Interviewer: An arginine stands out at this site, a charged residue on a strand right after a run of leucine, proline and phenylalanine. It belongs to our target, a polyketide cyclase/dehydrase/lipid transport protein from Actinomycetes.

The target sequence is: MVDLRLPVRSLRLERIINASVQECFDLSLSVDAHTASMGLSDERAISGVTSGTMKMGESGTWHARHFGLPFRMMSMITAFERPTRFVDEQTRGPFRFGWHEHTLEAQESGATLMVDRVEFKSSLAPLGTTADRVVLDKYMHNLLRQRNDWLKVALAG

The starting binder, a 67-residue minibinder, is: MSEEELESARRIAELKEKYKAEAKRLIEEEGFSKDEAAEYLRKKWGNDPDDYDVSMALMLVIYDLLN

Co-folded model of the target and the binder:
Amino acid sequence: MVDLRLPVRSLRLERIINASVQECFDLSLSVDAHTASMGLSDERAISGVTSGTMKMGESGTWHARHFGLPFRMMSMITAFERPTRFVDEQTRGPFRFGWHEHTLEAQESGATLMVDRVEFKSSLAPLGTTADRVVLDKYMHNLLRQRNDWLKVALAG
Amino acid sequence: MSEEELESARRIAELKEKYKAEAKRLIEEEGFSKDEAAEYLRKKWGNDPDDYDVSMALMLVIYDLLN
Repeated sequence: MVDLRLPVRSLRLERIINASVQECFDLSLSVDAHTASMGLSDERAISGVTSGTMKMGESGTWHARHFGLPFRMMSMITAFERPTRFVDEQTRGPFRFGWHEHTLEAQESGATLMVDRVEFKSSLAPLGTTADRVVLDKYMHNLLRQRNDWLKVALAG
Repeated sequence: MSEEELESARRIAELKEKYKAEAKRLIEEEGFSKDEAAEYLRKKWGNDPDDYDVSMALMLVIYDLLN
């Protein structure tokens, strides 16, 4: 049930990657690349799709560490429009819901503009503080930046 | 908002207060540094990757402690 009174947090990150939209799309859905891109969080795929690339309707279960704390998360690909758009959604994890849209737009240079839009509802709502929300927003933004920085290096060759 | 969601939010708030108080005690009464208190909390409470209420409360307390 969507709660009309509780805030959904939204984050947006853009990054230019010096690679084609096809390359960016396929690497973004690679389970192995996701693991490599999140080295600080020690993420590992533990069930569902554990290697290769994810496709429409596929799910993955991940074990990760954030702030030294273990988390088990499950997500599913719920939209898949190769090579320009896909969405993954939390099916089990620390948020009440989580939705992450990836869009990719070819640039005249041959590079790709990648846009990440994340919408989530904190498990703290409605009782969480404004400071708690800022911490969560900042943390999520940093994770997205880390992933996109990794992709930029990995694809620039 | 479901009753389960509200109960989870209440539990997180209660756990945050508990962990903040424990960190304060460790620092003020037992001489822990902030880093030592954070690690103590992780080891004592942060062992279940599926208890998201505990993990969320710990993450927020530890963030405030170290920042």

How does it sit?

Designer: Its third helix and the preceding loop lie against the target's Phe67 to Arg72, the arginine you mention. Its first helix lies by the target's Leu124 to Leu127. All structures and binding effects here are computed predictions, with no experimental measurement behind them.

Interviewer: Each trial is compared with the baseline, the best design so far. Suppose Ser55Asn is introduced into the binder. What happens?

Designer: Predicted binding improves greatly, and this becomes the baseline. Ser55, in the third helix, rests against the target's Phe71. Asparagine keeps that contact and adds a hydrogen bond to the backbone of the target's Pro70. Its longer polar side chain probably reaches a partner that serine cannot.

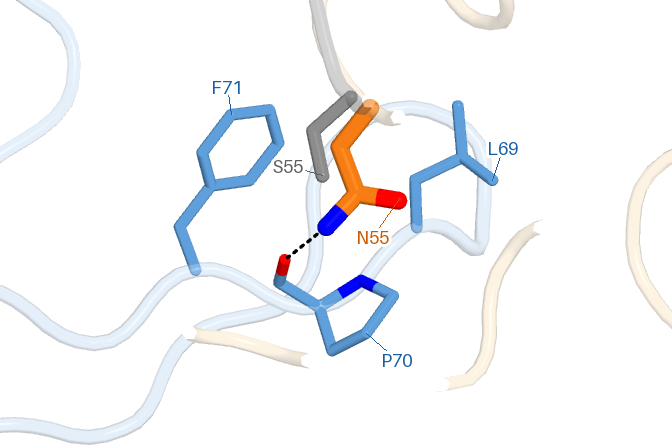
Ser55Asn beside Leu69, Pro70 and Phe71, with the old side chain gray, the new one orange and target residues blue. The close-ups each come from a single predicted structure, whose polar contacts are dashed; only those that persist from model to model count as bonds in the text.

Interviewer: Would Tyr52Ser with Asn55Met make the binder worse or better?

Designer: Worse, in the prediction. Tyr52, early in the third helix, hydrogen-bonds to the backbone of the target's Arg72 and lies against its Phe71, Arg92, Gly93 and Pro94. Serine only grazes the last two. Met55 touches the target's Pro70 and Phe71 but lacks asparagine's hydrogen bond. Either loss could be responsible.

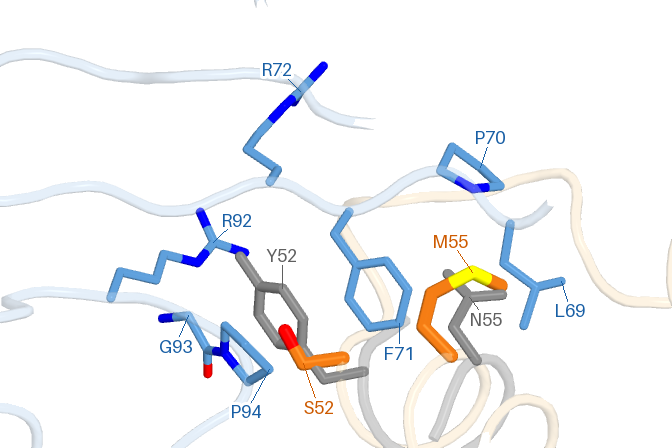
Tyr52Ser and Asn55Met near the target's Pro70, Phe71, Arg72 and Pro94.

Interviewer: Is the binder worse than the baseline after Pro49Asp and Tyr52Glu?

Designer: Yes, it is predicted to bind far worse. The binder's loop residue Pro49 nestles against the target's His63 and Pro70 to Arg72, making a backbone-to-backbone hydrogen bond with Arg72. Aspartate retains only the Pro70 contact. Glu52 forms a salt bridge with the target's Arg92, but the binder's Asp50 loses its own, so the added charge seems a poor trade for the rings.

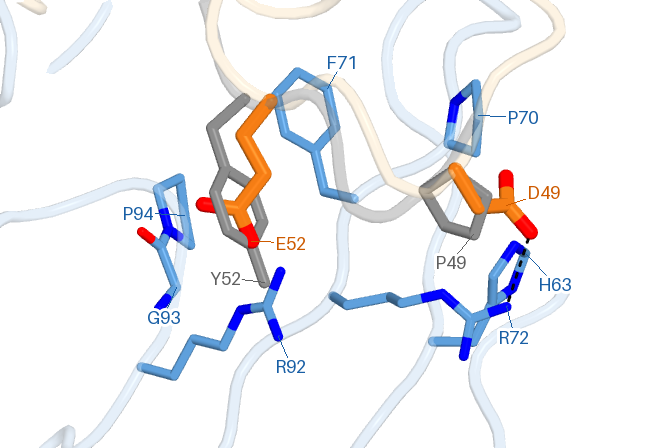
Pro49Asp and Tyr52Glu with the target's His63, Pro70, Arg72 and Arg92.

Interviewer: Does Glu5Asp leave affinity intact?

Designer: Yes, computed affinity is about the same, and the baseline stands. In the first helix, either acid touches the target's Arg96, with a salt bridge and a backbone hydrogen bond. The shorter side chain apparently reaches well enough.

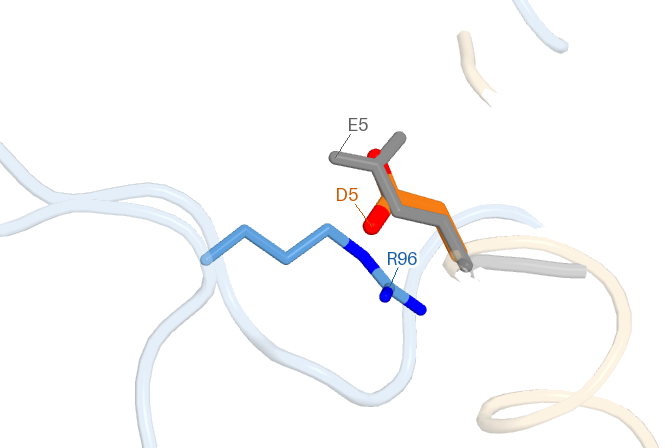
Glu5Asp beside the target's Arg96.

Interviewer: Do Asn47Phe and Leu58Trp together strengthen binding?

Designer: No, predicted binding is far weaker. Asn47, in the binder's loop, only brushes the target's Pro70, while Leu58, in the third helix, rests on its Leu69. With both enlarged, the binder cannot be placed reliably. Crowding is plausible, but I cannot assign it to either replacement.

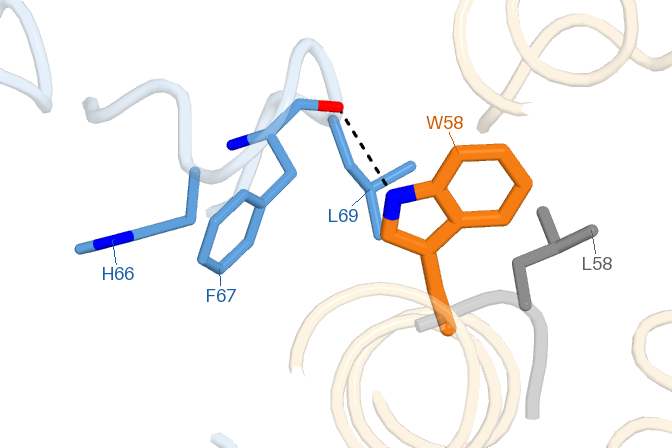
Leu58Trp near the target's His66, Phe67 and Leu69.

Interviewer: Suppose we introduce Pro49Val and Tyr52Ile. What follows?

Designer: Binding would probably weaken. Val49 still touches the target's Pro70 to Arg72 but loses His63, and Ile52 reaches only its Pro94. Neither hydrogen-bonds to the Arg72 backbone any longer, suggesting that hydrophobic character alone is not enough for this pair.

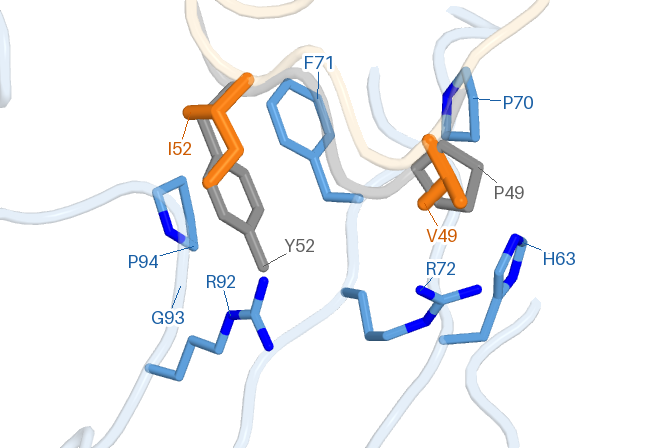
Pro49Val and Tyr52Ile near the target's Pro70, Phe71, Arg72 and Pro94.

Interviewer: Hypothetically, are Pro49Leu and Tyr63Thr for worse or for better?

Designer: Much worse, by the prediction. They remove the proline that fits against the target's strand and a third-helix ring that lies on its Phe67 and Val135. No dependable bound arrangement emerges, so the new contacts are unknown and the blame cannot be divided.

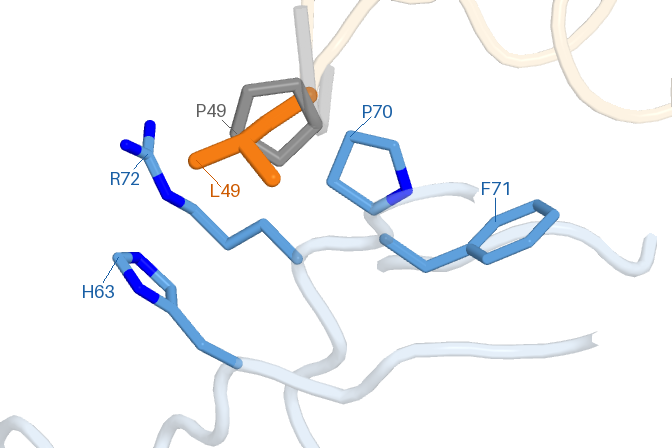
Pro49Leu beside the target's His63, Pro70, Phe71 and Arg72.

Interviewer: Is the binder worse after Tyr52Pro alone?

Designer: Yes, far worse in the model. Proline touches only the target's Pro94, and tyrosine's hydrogen bond is gone. The binder's Pro49 also loses its backbone bond to the target's Arg72. I infer that tyrosine helps seat the neighboring loop, though proline may also disturb the local backbone.

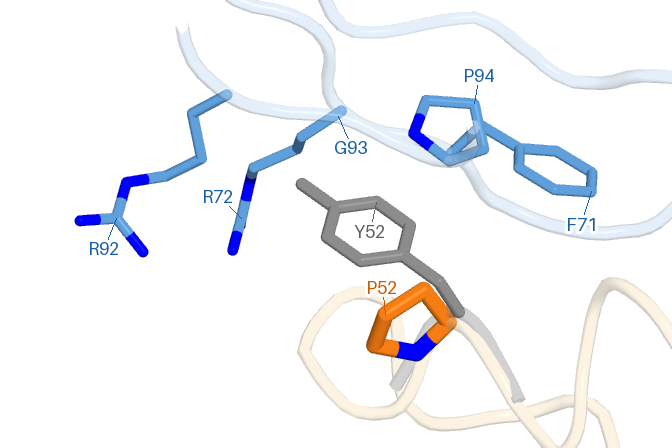
Tyr52Pro among the target's Phe71, Arg72, Arg92, Gly93 and Pro94.

Interviewer: Does affinity survive Arg42Met?

Designer: No, predicted affinity drops sharply. Arg42, in the second helix, hydrogen-bonds to the backbone of the target's Phe67 and lies along its Gly68 and Leu69. Methionine preserves the packing, but its side chain cannot donate that bond, which is the likely cause.

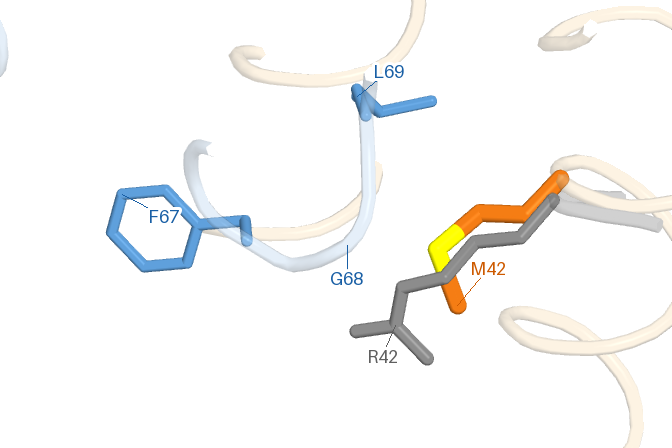
Arg42Met beside the target's Phe67, Gly68 and Leu69.

Interviewer: Does Arg42Thr with Asn55Ile strengthen binding?

Designer: No, computed binding gets much weaker. Thr42 still touches the target's Gly68 and Leu69, and Ile55 touches its Pro70, but both positions lose their hydrogen bonds to the target backbone. So does the binder's Pro49. Again, contact seems unable to stand in for polar pairing.

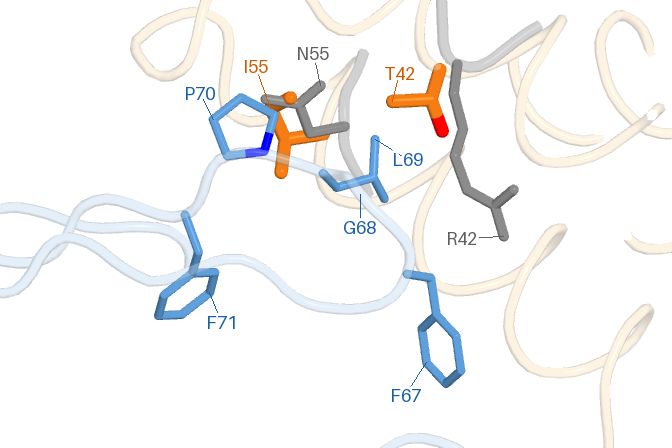
Arg42Thr and Asn55Ile along the target's Phe67 to Phe71.

Interviewer: What would happen with Asp50Gln and Tyr52Phe?

Designer: Binding would likely weaken a great deal. Asp50, in the binder's loop, forms salt bridges with the target's Arg72 and Arg92. Glutamine removes that charge, and phenylalanine removes tyrosine's hydroxyl. Both could matter, but the resulting complex is too uncertain to read contacts from.

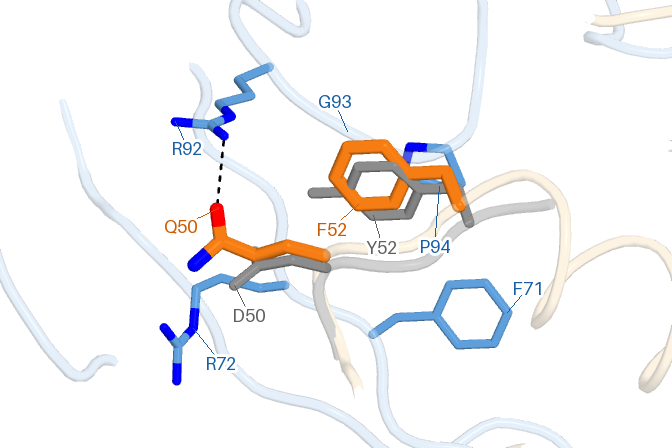
Tyr52Phe and Asp50Gln near the target's Arg72, Arg92 and Pro94.

Interviewer: Would Asn47Lys with Tyr63Ile make it worse or better?

Designer: Better, as predicted, and both enter the baseline. Lys47 skims the target's Pro70 just as asparagine does, and Ile63 meets its Phe67 and Val135 just as tyrosine does. Isoleucine may suit that nonpolar patch, but the contacts neither explain the gain nor show which replacement earns it.

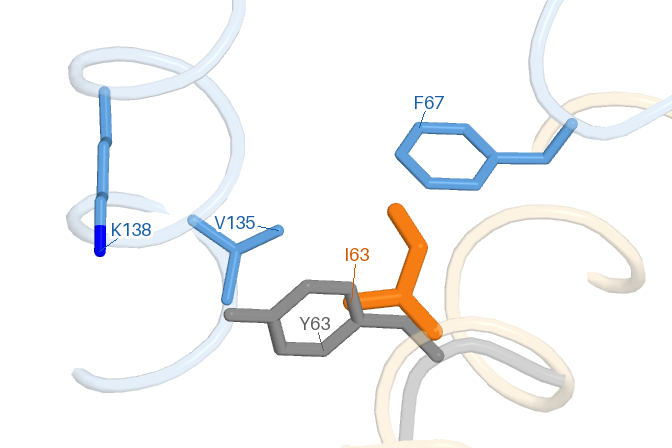
Tyr63Ile near the target's Phe67, Val135 and Lys138.

Interviewer: Is the binder worse after Met56Leu?

Designer: No, it is expected to bind about the same, and Met56 stays. This third-helix residue trades the target's Leu136 for its Phe71 and Pro94. One hydrophobic contact seems to serve about as well as another here.

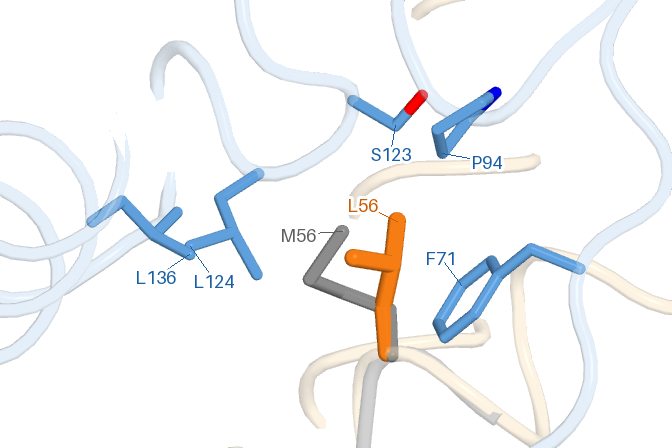
Met56Leu among the target's Phe71, Pro94, Leu124 and Leu136.

Interviewer: Do Glu5Asp and Ala9Tyr leave affinity intact?

Designer: Predicted affinity actually increases, and both are carried forward. In the first helix, Ala9 touches only the target's Leu127, whereas tyrosine spans the target's Leu6, Pro126 and Leu127. Asp5 keeps the salt bridge to the target's Arg96 but loses the backbone hydrogen bond. Since Glu5Asp alone is neutral on an earlier baseline, the ring's wider coverage is the likelier source.

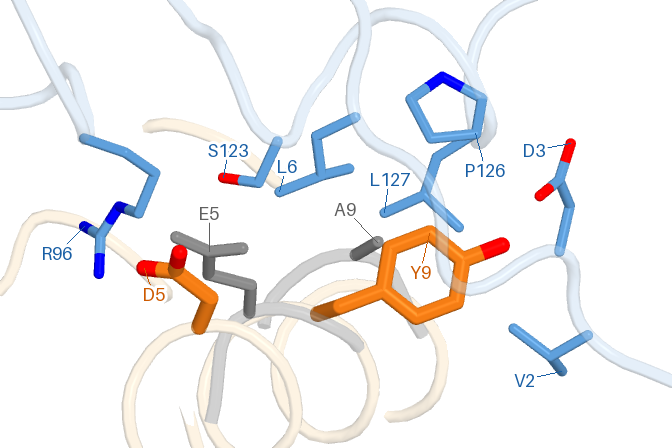
Ala9Tyr and Glu5Asp near the target's Leu6, Arg96, Pro126 and Leu127.

Interviewer: Does Arg10Lys strengthen binding?

Designer: No, modelled binding stays about the same, so Arg10 remains. On this baseline, neither side chain at that first-helix position has a lasting contact with the target, and the charge is conserved.

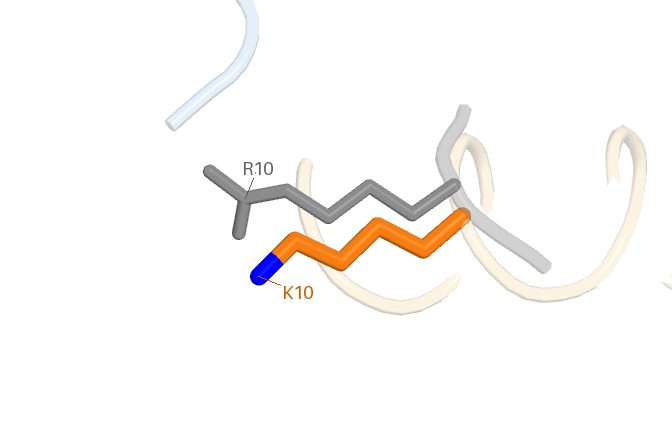
Arg10Lys, with no target residue close enough to be drawn.

Interviewer: Suppose Met59Val is introduced. What then?

Designer: Probably little change in binding, and the baseline keeps methionine. From the third helix, both side chains contact the target's Phe67 and Phe71. A smaller hydrophobic group appears sufficient against those rings.

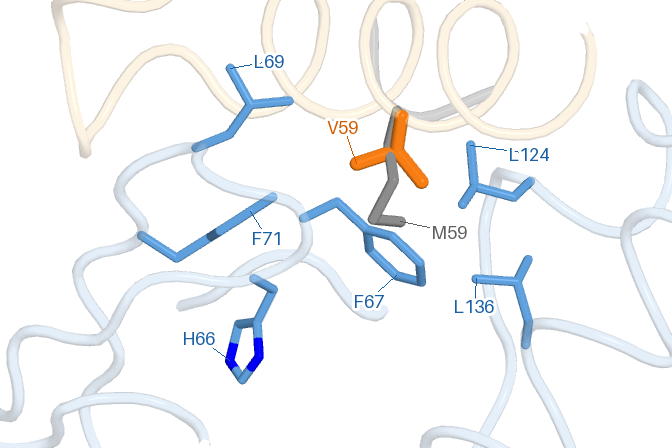
Met59Val near the target's Phe67, Leu69 and Phe71.

Interviewer: Would Tyr9Ala with Ile62Tyr be worse or better?

Designer: Worse, according to the prediction. Ala9 loses the target's Leu6 and only grazes its Ser123, Pro126 and Leu127. In the third helix, position 62 shifts from the target's Leu69 to its Phe67, and the binder's Arg42 loses its hydrogen bond to that residue's backbone. Either replacement could contribute.

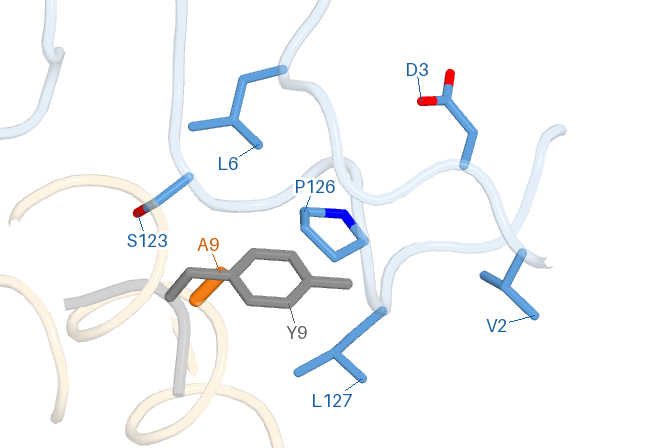
Tyr9Ala near the target's Leu6, Ser123, Pro126 and Leu127.

Interviewer: Is it worse after Leu6Arg in the binder?

Designer: No, predicted binding is about the same, and the baseline holds. The binder's Leu6, in the first helix, touches the target's Leu4, while arginine finds no consistent partner. That contact seems to contribute little.

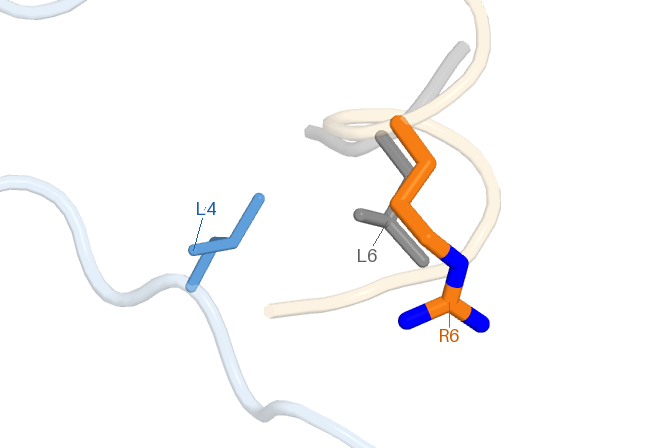
The binder's Leu6Arg beside the target's Leu4.

Interviewer: Does Tyr9Ala with Met56Leu leave affinity intact?

Designer: No, computed affinity drops. Ala9 touches the target's Pro126 and Leu127 but misses the target's Leu6. Leu56 keeps the target's Phe71 while losing Pro94 and Leu124, and the binder's Lys16 loses a hydrogen bond to the target's Leu127 backbone. With Met56Leu neutral on an earlier baseline, I suspect the missing tyrosine.

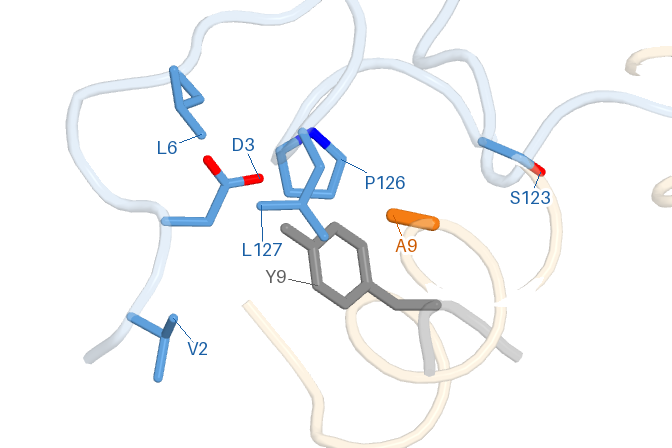
Tyr9Ala with the target's Leu6, Pro126 and Leu127.

Interviewer: Which design comes out best overall?

Designer: The one carrying Glu5Asp, Ala9Tyr, Asn47Lys, Ser55Asn and Tyr63Ile. It is predicted to bind far better than the start, with a confidently modelled interface.

Its sequence is: MSEEDLESYRRIAELKEKYKAEAKRLIEEEGFSKDEAAEYLRKKWGKDPDDYDVNMALMLVIIDLLN

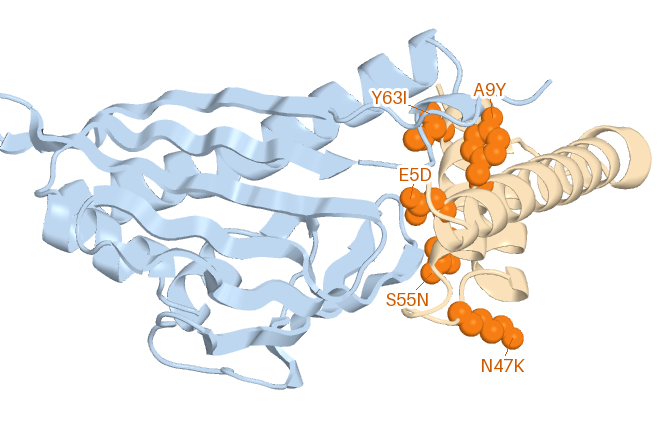
The whole final complex, with the target pale blue, the binder pale orange and the side chains that differ from the start as orange spheres.

Interviewer: What does this target want from a binder?

Designer: The predictions favor hydrogen bonds to its exposed backbone: from the binder's Arg42 to Phe67, Asn55 to Pro70, and Tyr52 to Arg72. They also favor keeping the binder's Pro49 against that strand and an acid at 50 facing the target's Arg72 and Arg92, although those positions change only in paired replacements.

Around this polar core, they favor an aromatic ring at binder position 9 over the target's Leu6, Pro126 and Leu127, and hydrophobic side chains at 56, 59 and 63, with some freedom of shape at 56 and 59. Isoleucine at 63 and lysine at 47 are supported only as a pair. Either acid serves at 5, and positions 6 and 10 tolerate the replacements tried.

The predictions argue against shrinking Tyr9 or Tyr52, adding large rings at 47 and 58 together, and above all giving up hydrogen bonds to the target's backbone for hydrophobic contact alone.